# Fitting a nanobody to the helices of an anti-sigma factor

How does a binder cover an oily patch while also satisfying the charges beside it? That is the problem at this site on an anti-sigma regulatory factor, a Ser/Thr protein kinase from Phytomonospora endophytica. Its nonpolar side chains favor shelter from water, while its charged ones are costly to bury without a partner.

The target sequence, possibly one domain of the protein: MRVSFTPAPAHVRTVRLVAGAAAQQAGLKGEAVDEVRFAVGEACAQAVARHQRHDLRERVLVECDSSGAGFTVRVSDRAPVDDAANSDPVAMALLSGLVSDLRMTSTVDPPGTTVHLYFR

The starting nanobody: QVQLVESGGGLVQAGGSLRLACIASGRTFSKITMAWFRQAPGKEREFVAAIAWNGGKPYYGESVKGRFTISRDNAKNTVYLQMNRLKPEDTAVYFCAALVLVRGANGELEAQYFWGQGTQVTVSS

Computed backbone of the complex, before any changes:
């Protein structure tokens, strides 16, 4: 599953639902689907906040991947790397408790950060 | 429904150490992210450290990274902040916070914050 959205808070609600549906199709059930929806919502909200802080209108990209041993969601933005994509460390601590693994990767040219959420 | 009680604050000389504790009591959920914040007079509340309920990767503010260590004892619903190499600029009221995932009225998960009353840490030169 692959979706992109204009970086506005209103779109995060829809993206959460799409990620939840992808999680259900991957075999996740009940509370695990709810946790995917919450975690994706938090990651997208942070990406939206980064874009708005830098007045960026580029779309945020969300990818769900179930081809491996588990379910993975990647949330990618275009904000400058020096903005510290982790400007909300409490949100990052929340995410780290919901997922099996949390990774961040960044690029400089073009700038952007990808949050990797692994659910097993 | 969650009460947080901080302890371990006090007066210490620069270069010294203190260990803060925060005990969560009341009806608590098993999935609680714990955090420490601090506020010096005339300044905004500053993030210090956070750790997820599973004791996973901790997160630190830049000004304390390498000097402070957060840890959690889930059996006691207690989080600790080990503060080493204290500096006068670490002087503040330190607040414990709990971030709990609960179901809202619509059945969706949402985060809810609970705050302690704070404990004073004073670092003298």
């Amino acid at each position: 599953m692959r979706v992109s959205f204009t970086p506005a808070p209103a779109h995060v609600r829809t993206v959460r639902l799409v990620a939840g549906a992808a999680a259900q199709q991957a075999g996740l059930k009940g509370e695990a689907v709810d946790e995917v929806r919450f975690a994706v919502g938090e990651a997208c909200a942070q990406a939206v906040a980064r874009h708005q802080r830098h007045d960026l209108r580029e779309r945020v990209l969300v990818e769900c991947d179930s081809s491996g041993a588990g379910f993975t969601v990647r949330v990618s933005d275009r904000a400058p790397v020096d903005d510290a994509a982790n400007s909300d460390p409490v949100a990052m601590a929340l995410l780290s408790g919901l997922v099996s693994d949390l990774r961040m990767t960044s690029t400089v040219d073009p700038p952007g950060t990808t949050v990797h959420l692994y659910f097993r | 429904q969650v009460q947080l009680v901080e302890s371990g604050g006090g007066l210490v000389q620069a270069g010294g150490s203190l260990r803060l504790a925060c005990i969560a009591s009341g009806r608590t959920f098993s999935k609680i992210t714990m955090a420490w914040f601090r506020q010096a007079p005339g300044k905004e509340r500053e993030f210090v450290a956070a750790i997820a309920w599973n004791g996973g990767k901790p997160y630190y503010g830049e000004s304390v990274k390498g000097r402070f260590t957060i840890s959690r004892d889930n059996a006691k619903n207690t989080v600790y902040l080990q503060m080493n190499r204290l500096k006068p600029e670490d002087t503040a009221v330190y607040f414990c916070a709990a971030l709990v995932l609960v179901r809202g009225a619509n059945g969706e998960l949402e985060a809810q914050y609970f705050w302690g009353q704070g404990t004073q840490v004073t670092v003298s030169s």

Numbering runs sequentially along each chain, with no antibody scheme. All structures, and all calls on whether binding rises, falls or holds, are computed rather than measured. Each mutant is built on and compared with the template, the best design so far.

At the start, the binder's framework and CDR loops cover the target's helical stretch from Pro89 to Leu98. CDR3 also reaches target Phe38 and the charged Arg16, Asp34, Glu35 and Arg37.

## What does Leu99Asn do?

Predicted binding stays about the same. In CDR3, leucine packs on target Leu94, whereas the polar asparagine only grazes Val90 and Leu94. That leucine contact appears dispensable.

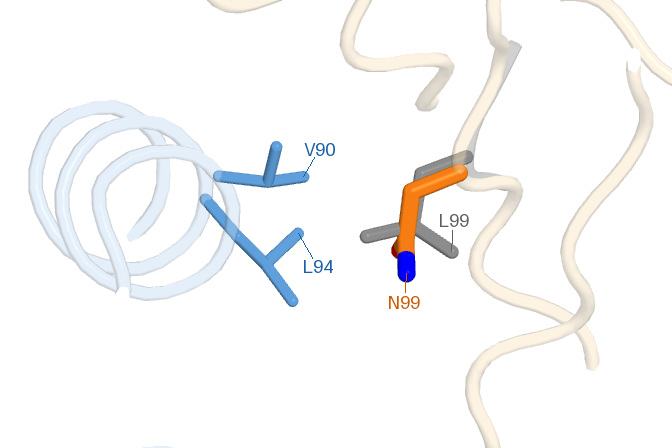
Leu99Asn beside target Val90 and Leu94, with the old side chain gray, the new one orange and target residues blue. Only one of the repeated predictions is pictured each time, with dashes for its possible hydrogen bonds; the text counts only contacts that most of the models share.

## How does Tyr59Trp fare?

This edit is predicted to preserve binding. Either ring at this CDR2 position rests on target Met92 and Ala93. Elsewhere, binder Tyr113 gains target Val90, while binder Leu99 and Ala111 lose their packing.

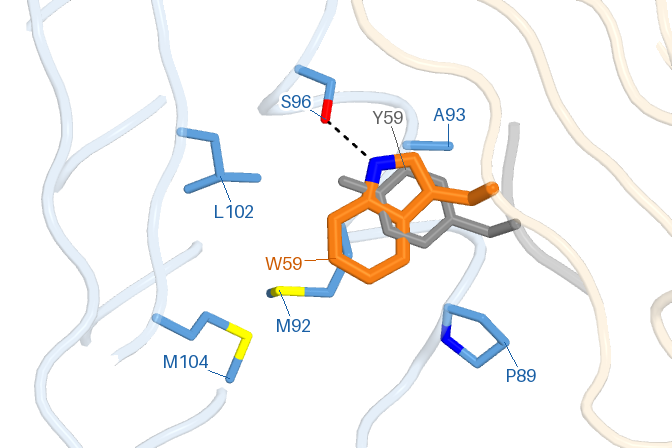
Tyr59Trp near target Met92, Ala93 and Ser96.

## What comes of Ala52Gln?

Binding is predicted to weaken. The CDR2 alanine hardly meets the target, while glutamine hydrogen-bonds to target Ser96 and the Ala93 backbone. However, binder Thr33 loses target Leu94, Trp53 loses Leu98, and Lys31 loses its salt bridge to Glu31. The longer side chain may prop its neighbors away.

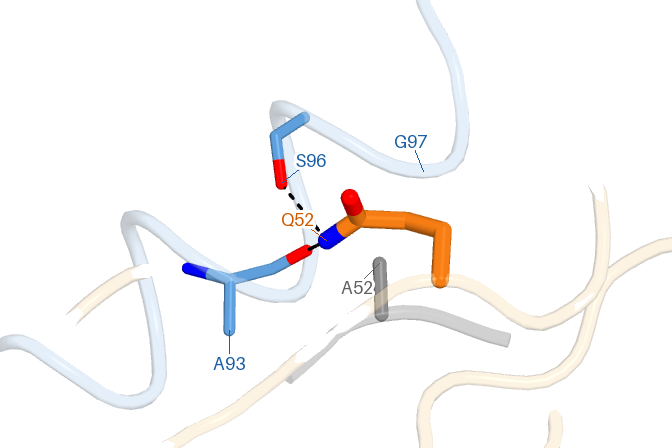
Ala52Gln with target Ala93, Ser96 and Gly97.

## What about Leu99Met?

The prediction is essentially unchanged. Flexible methionine adds target Val90 to leucine's contact with Leu94, but binder Thr33 loses Leu94, perhaps cancelling the gain.

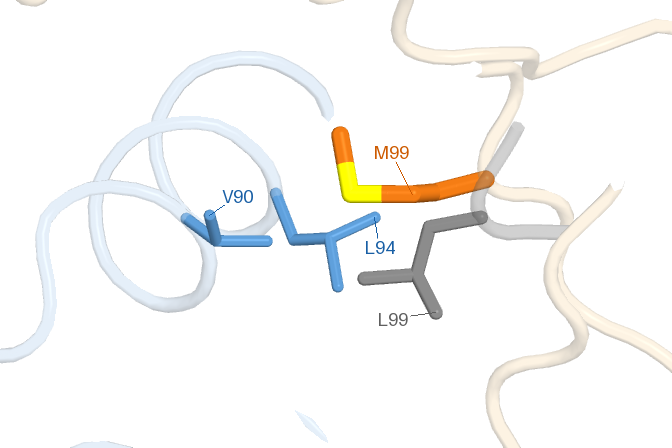
Leu99Met beside target Val90 and Leu94.

## How does Ala50Lys play out?

It is predicted to weaken binding sharply. The CDR2 alanine sits just off target Ala93, and with lysine the complex cannot be placed reliably. A long, charged chain probably finds neither room nor a partner over this nonpolar surface.

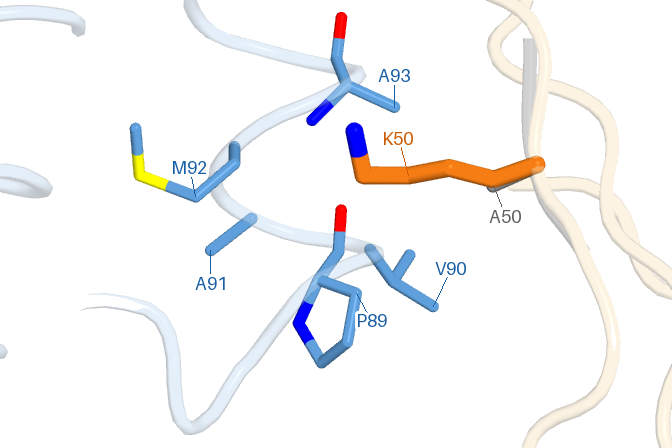
Ala50Lys laid onto the earlier pose, near target Pro89, Val90 and Ala93.

## What follows from Lys31Asn?

Predicted binding holds steady. The CDR1 lysine forms salt bridges with target Glu31 and Glu35, and asparagine hydrogen-bonds to Glu35 instead. A neutral polar group seems sufficient here.

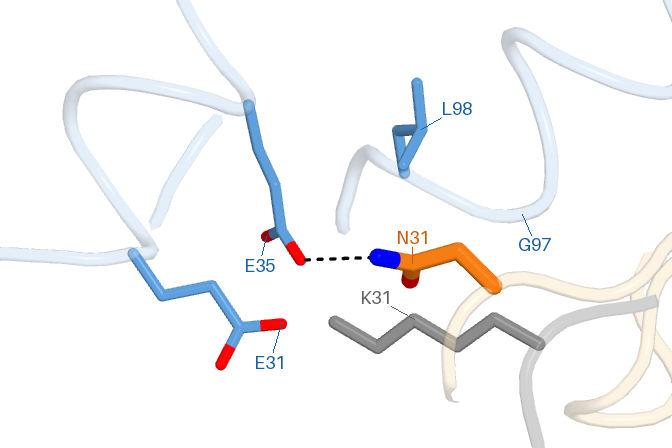
Lys31Asn with target Glu31 and Glu35.

## What do Ala52His and Asn54Leu do together?

The pair is predicted to weaken binding greatly. Both original CDR2 residues only skim target Ser96 and Gly97. Histidine hydrogen-bonds to the backbone of both, while leucine finds no lasting contact. Binder Lys31, Thr33 and Trp53 lose the same contacts as with Ala52Gln, which suggests crowding at 52, though Leu54 may share the blame.

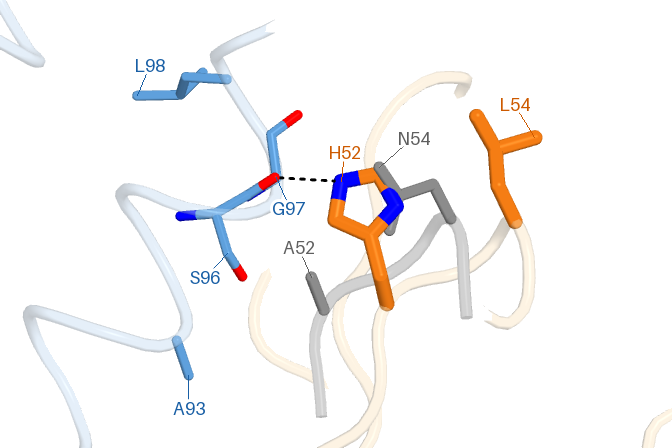
Ala52His and Asn54Leu near target Ser96 and Gly97.

## Where does Leu99Tyr lead?

Tyrosine is predicted to strengthen binding, and this mutant becomes the template. It keeps leucine's contact with target Leu94 and extends over Val90 and Ala91, while binder Tyr113 also settles on Val90. A broad, rigid ring may cover this patch better than the other side chains tried.

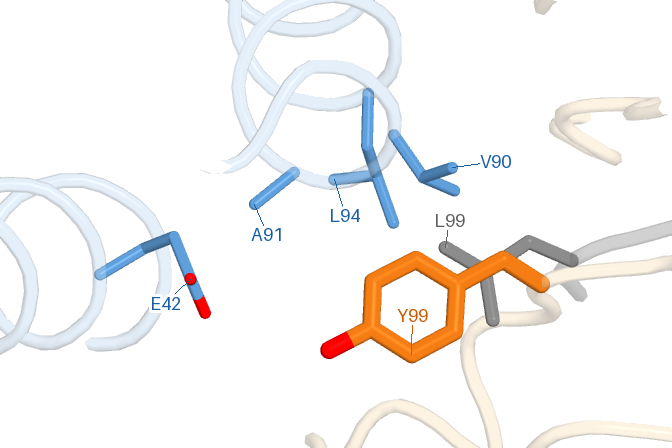
Leu99Tyr with target Val90, Ala91 and Leu94.

## What happens with Leu109Arg and Tyr113Ile?

A large drop in binding is predicted for these CDR3 edits. Leu109 packs on target Asp34, Glu35 and Phe38, and its backbone hydrogen-bonds to Arg16; arginine merely brushes Asp34 and Phe38. Isoleucine gives up Tyr113's contact with target Val90. This mutant alone cannot separate the two effects.

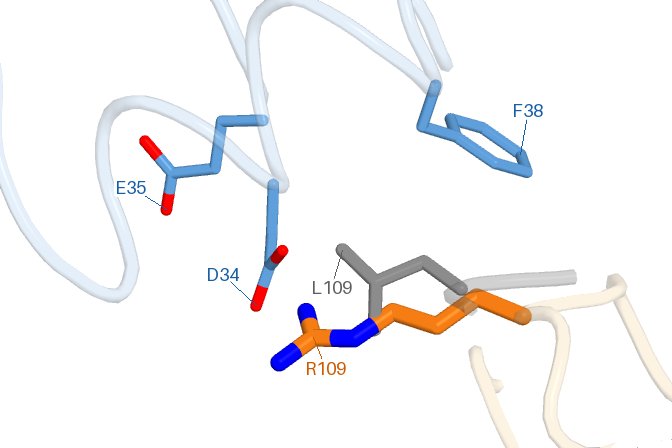
Leu109Arg with target Asp34, Glu35 and Phe38.

## How do Leu109Val and Ala111Lys fare?

Together they are predicted to weaken binding severely. Valine keeps the backbone hydrogen bond but no longer reaches target Glu35. Lysine, also in CDR3, retains alanine's contact with target Phe38 and adds a salt bridge to Glu42, while binder Glu108 loses its bridge to Arg16. Either edit could be responsible, and the new charge pair evidently does not compensate.

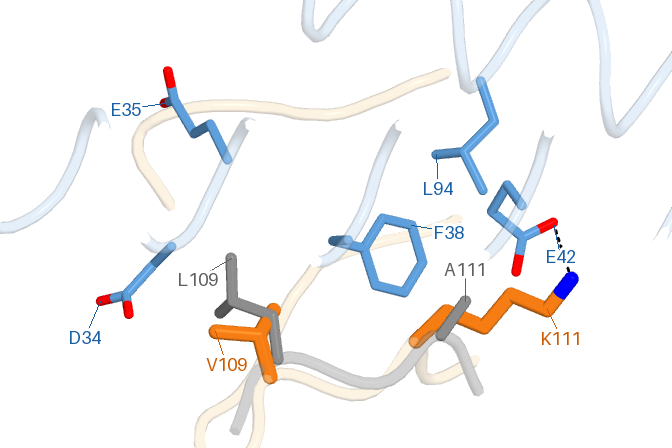
Leu109Val and Ala111Lys near target Glu35, Phe38 and Glu42.

## What does Tyr113Ser change?

The mutant is predicted to strengthen binding, so it takes over as the template, keeping Tyr99. Serine drops tyrosine's contact with target Val90. Binder Ala50 also loses Val90, and binder Tyr99 and Leu101 lose target Leu94. With only losses in view, the contacts do not explain the gain.

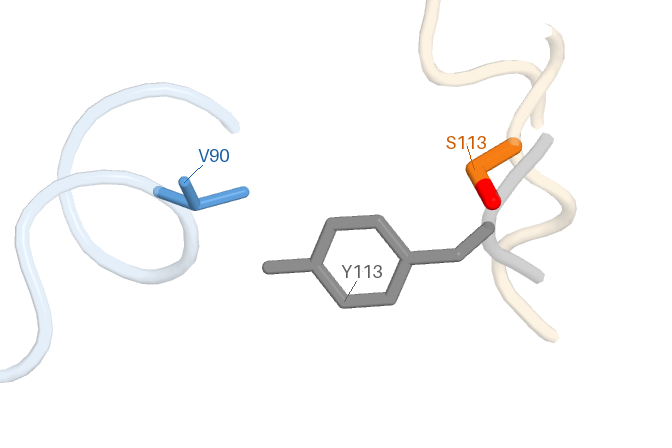
Tyr113Ser near target Val90.

## What comes of Arg103Leu?

This edit is predicted to weaken binding. The CDR3 arginine forms a salt bridge with target Asp34, and leucine makes no stable contact in its place. No other contact changes, so the lost charge pair is the likely cause.

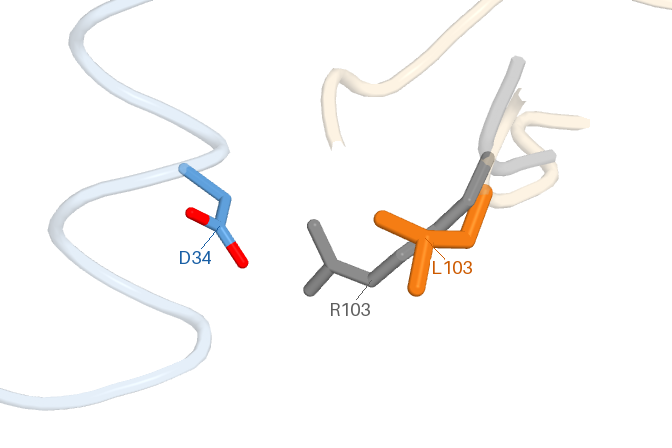
Arg103Leu near target Asp34.

## What about Trp53Tyr?

Binding is expected to stay much as it is. Although this CDR2 tryptophan lies on target Leu94, Gly97 and Leu98 in the starting design, it has no persistent contact in the current template. Neither does tyrosine, so little seems at stake.

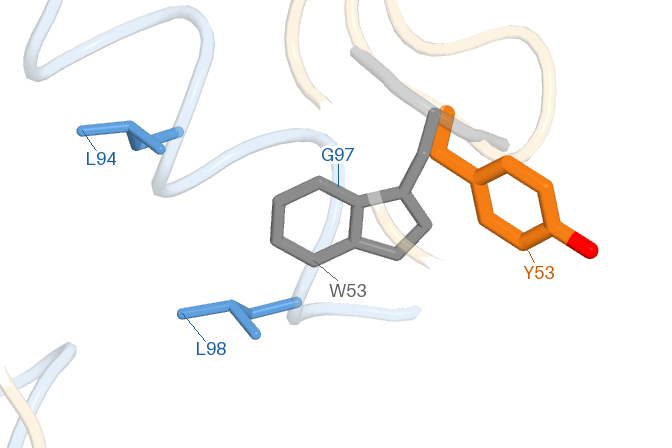
Trp53Tyr near target Leu94, Gly97 and Leu98.

## Where do Thr33Arg and Tyr99Leu lead?

Predicted binding weakens substantially, and the nanobody shifts on the target. In CDR1, threonine packs on target Ala93 and Leu94, whereas arginine reaches to Glu35, Gly97 and Leu98. The restored Leu99 meets target Ala93 and Leu94 instead of Val90, and framework Phe47 loses Val90 too. Arginine may force the move, but the edits also undo an earlier gain at 99.

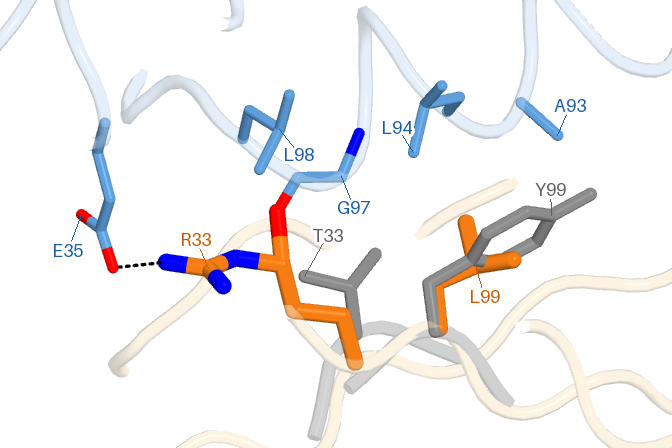
Thr33Arg and Tyr99Leu, with the old binder laid onto the new pose, near target Glu35, Ala93 and Leu94.

## How does Tyr59Leu play out?

Leucine is predicted to weaken binding by a wide margin. It keeps tyrosine's contact with target Met92 but trades Ala93 for Ser96 and Leu102. Binder Phe47 loses target Val90, and Glu108 loses its packing on Arg37. Since tryptophan is tolerated, a flat aromatic face probably helps seat the binder here.

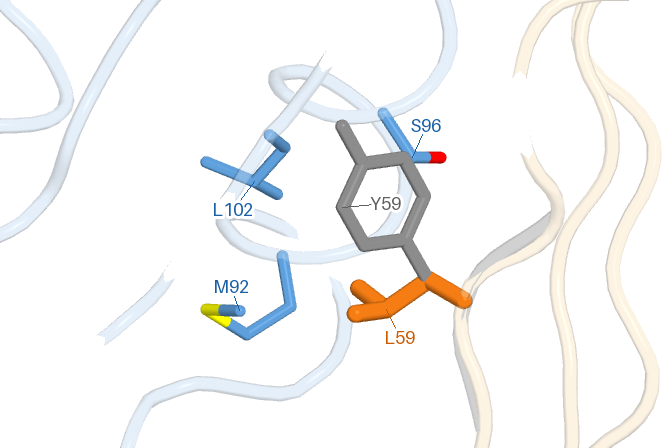
Tyr59Leu, with the old binder laid onto the new pose, near target Met92, Ser96 and Leu102.

## What do Leu101Gly and Leu109Ala do together?

They are predicted to weaken binding drastically, leaving no dependable pose. In the template, both CDR3 leucines pack on target Phe38, with Leu101 also covering Leu98 and Leu109 covering Asp34 and Glu35. Trimming both probably hollows out a hydrophobic core, though their separate shares are unknown.

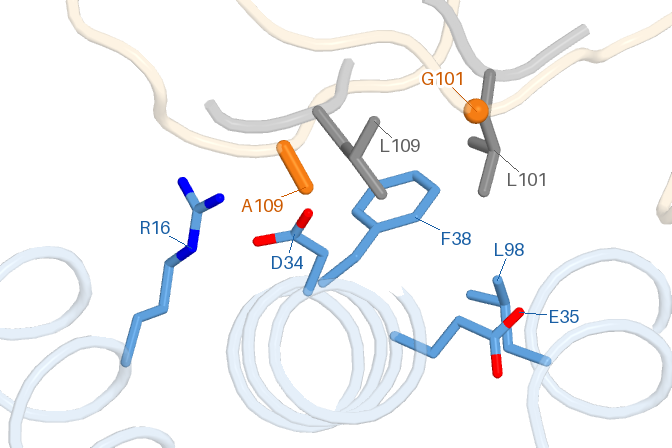
Leu101Gly and Leu109Ala near target Asp34, Glu35, Phe38 and Leu98.

## What does Leu109Arg do alone?

The predicted loss of binding is large. Arginine forms a salt bridge with target Glu31 and still touches Asp34, but abandons leucine's packing on Glu35 and Phe38. Binder Glu108 also loses its bridge to target Arg37. Despite the nearby acids, this position seems to call for nonpolar bulk.

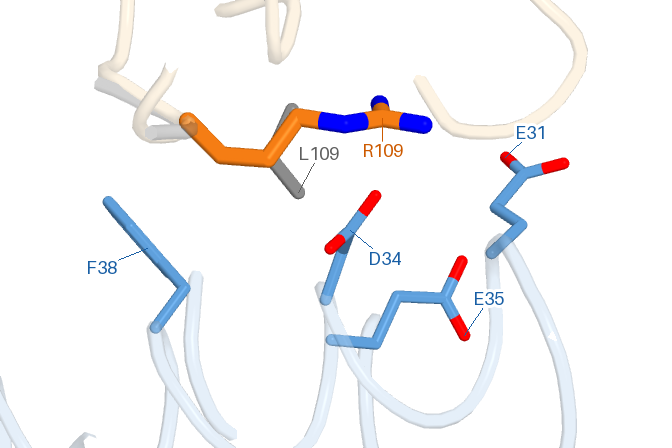
Leu109Arg with target Glu31, Asp34, Glu35 and Phe38.

## What follows from Thr33Val and Lys57Thr?

The pair is predicted to strengthen binding, and both edits enter the template. Valine packs on target Ala93 and Leu94 as threonine does, but swaps a hydroxyl for a methyl, which plausibly suits that oily surface. At 57 in CDR2, lysine and threonine alike only graze target Ser96. Neither edit is tested alone, so neither can claim the gain.

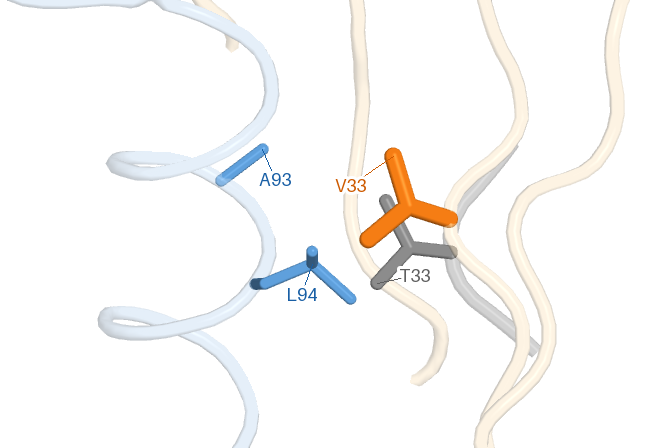
Thr33Val with target Ala93 and Leu94.

## The resulting design

The best design overall carries Thr33Val, Lys57Thr, Leu99Tyr and Tyr113Ser. It is predicted to bind far more strongly than the starting nanobody, with a confidently modelled interface.

Its sequence: QVQLVESGGGLVQAGGSLRLACIASGRTFSKIVMAWFRQAPGKEREFVAAIAWNGGTPYYGESVKGRFTISRDNAKNTVYLQMNRLKPEDTAVYFCAAYVLVRGANGELEAQSFWGQGTQVTVSS

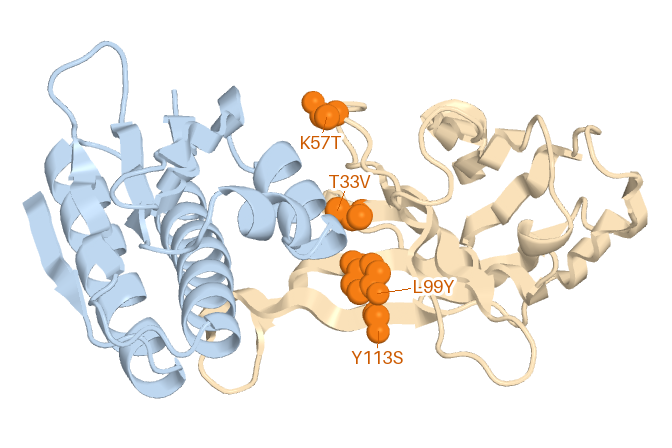
The final complex, with the target pale blue, the binder pale orange and side chains that differ from the start as orange spheres.

## What this target wants from a binder

The predictions favor nonpolar cover for the target's Pro89 to Leu98 stretch. The binder supplies it with framework Phe37 and Phe47, tyrosine at 99 over target Val90, and an aromatic ring at 59 over Met92 and Ala93. A compact residue at 33 fits against target Ala93 and Leu94, and binder Trp53 rests on Gly97 and Leu98 in the final model.

Around target Phe38, they favor keeping the binder's Leu101 and Leu109. Charges belong beside this core, with binder Arg103 facing target Asp34, and binder Glu108 facing Arg16 and Arg37. Binder position 31 tolerates lysine or asparagine, and serine is preferred to tyrosine at 113.

The predictions disfavor replacing the binder's small alanines at 50 and 52 with long polar side chains, removing the ring at 59 or the charge at 103, and putting arginine at 109. Here, a new hydrogen bond or salt bridge repeatedly fails to make up for disturbed packing.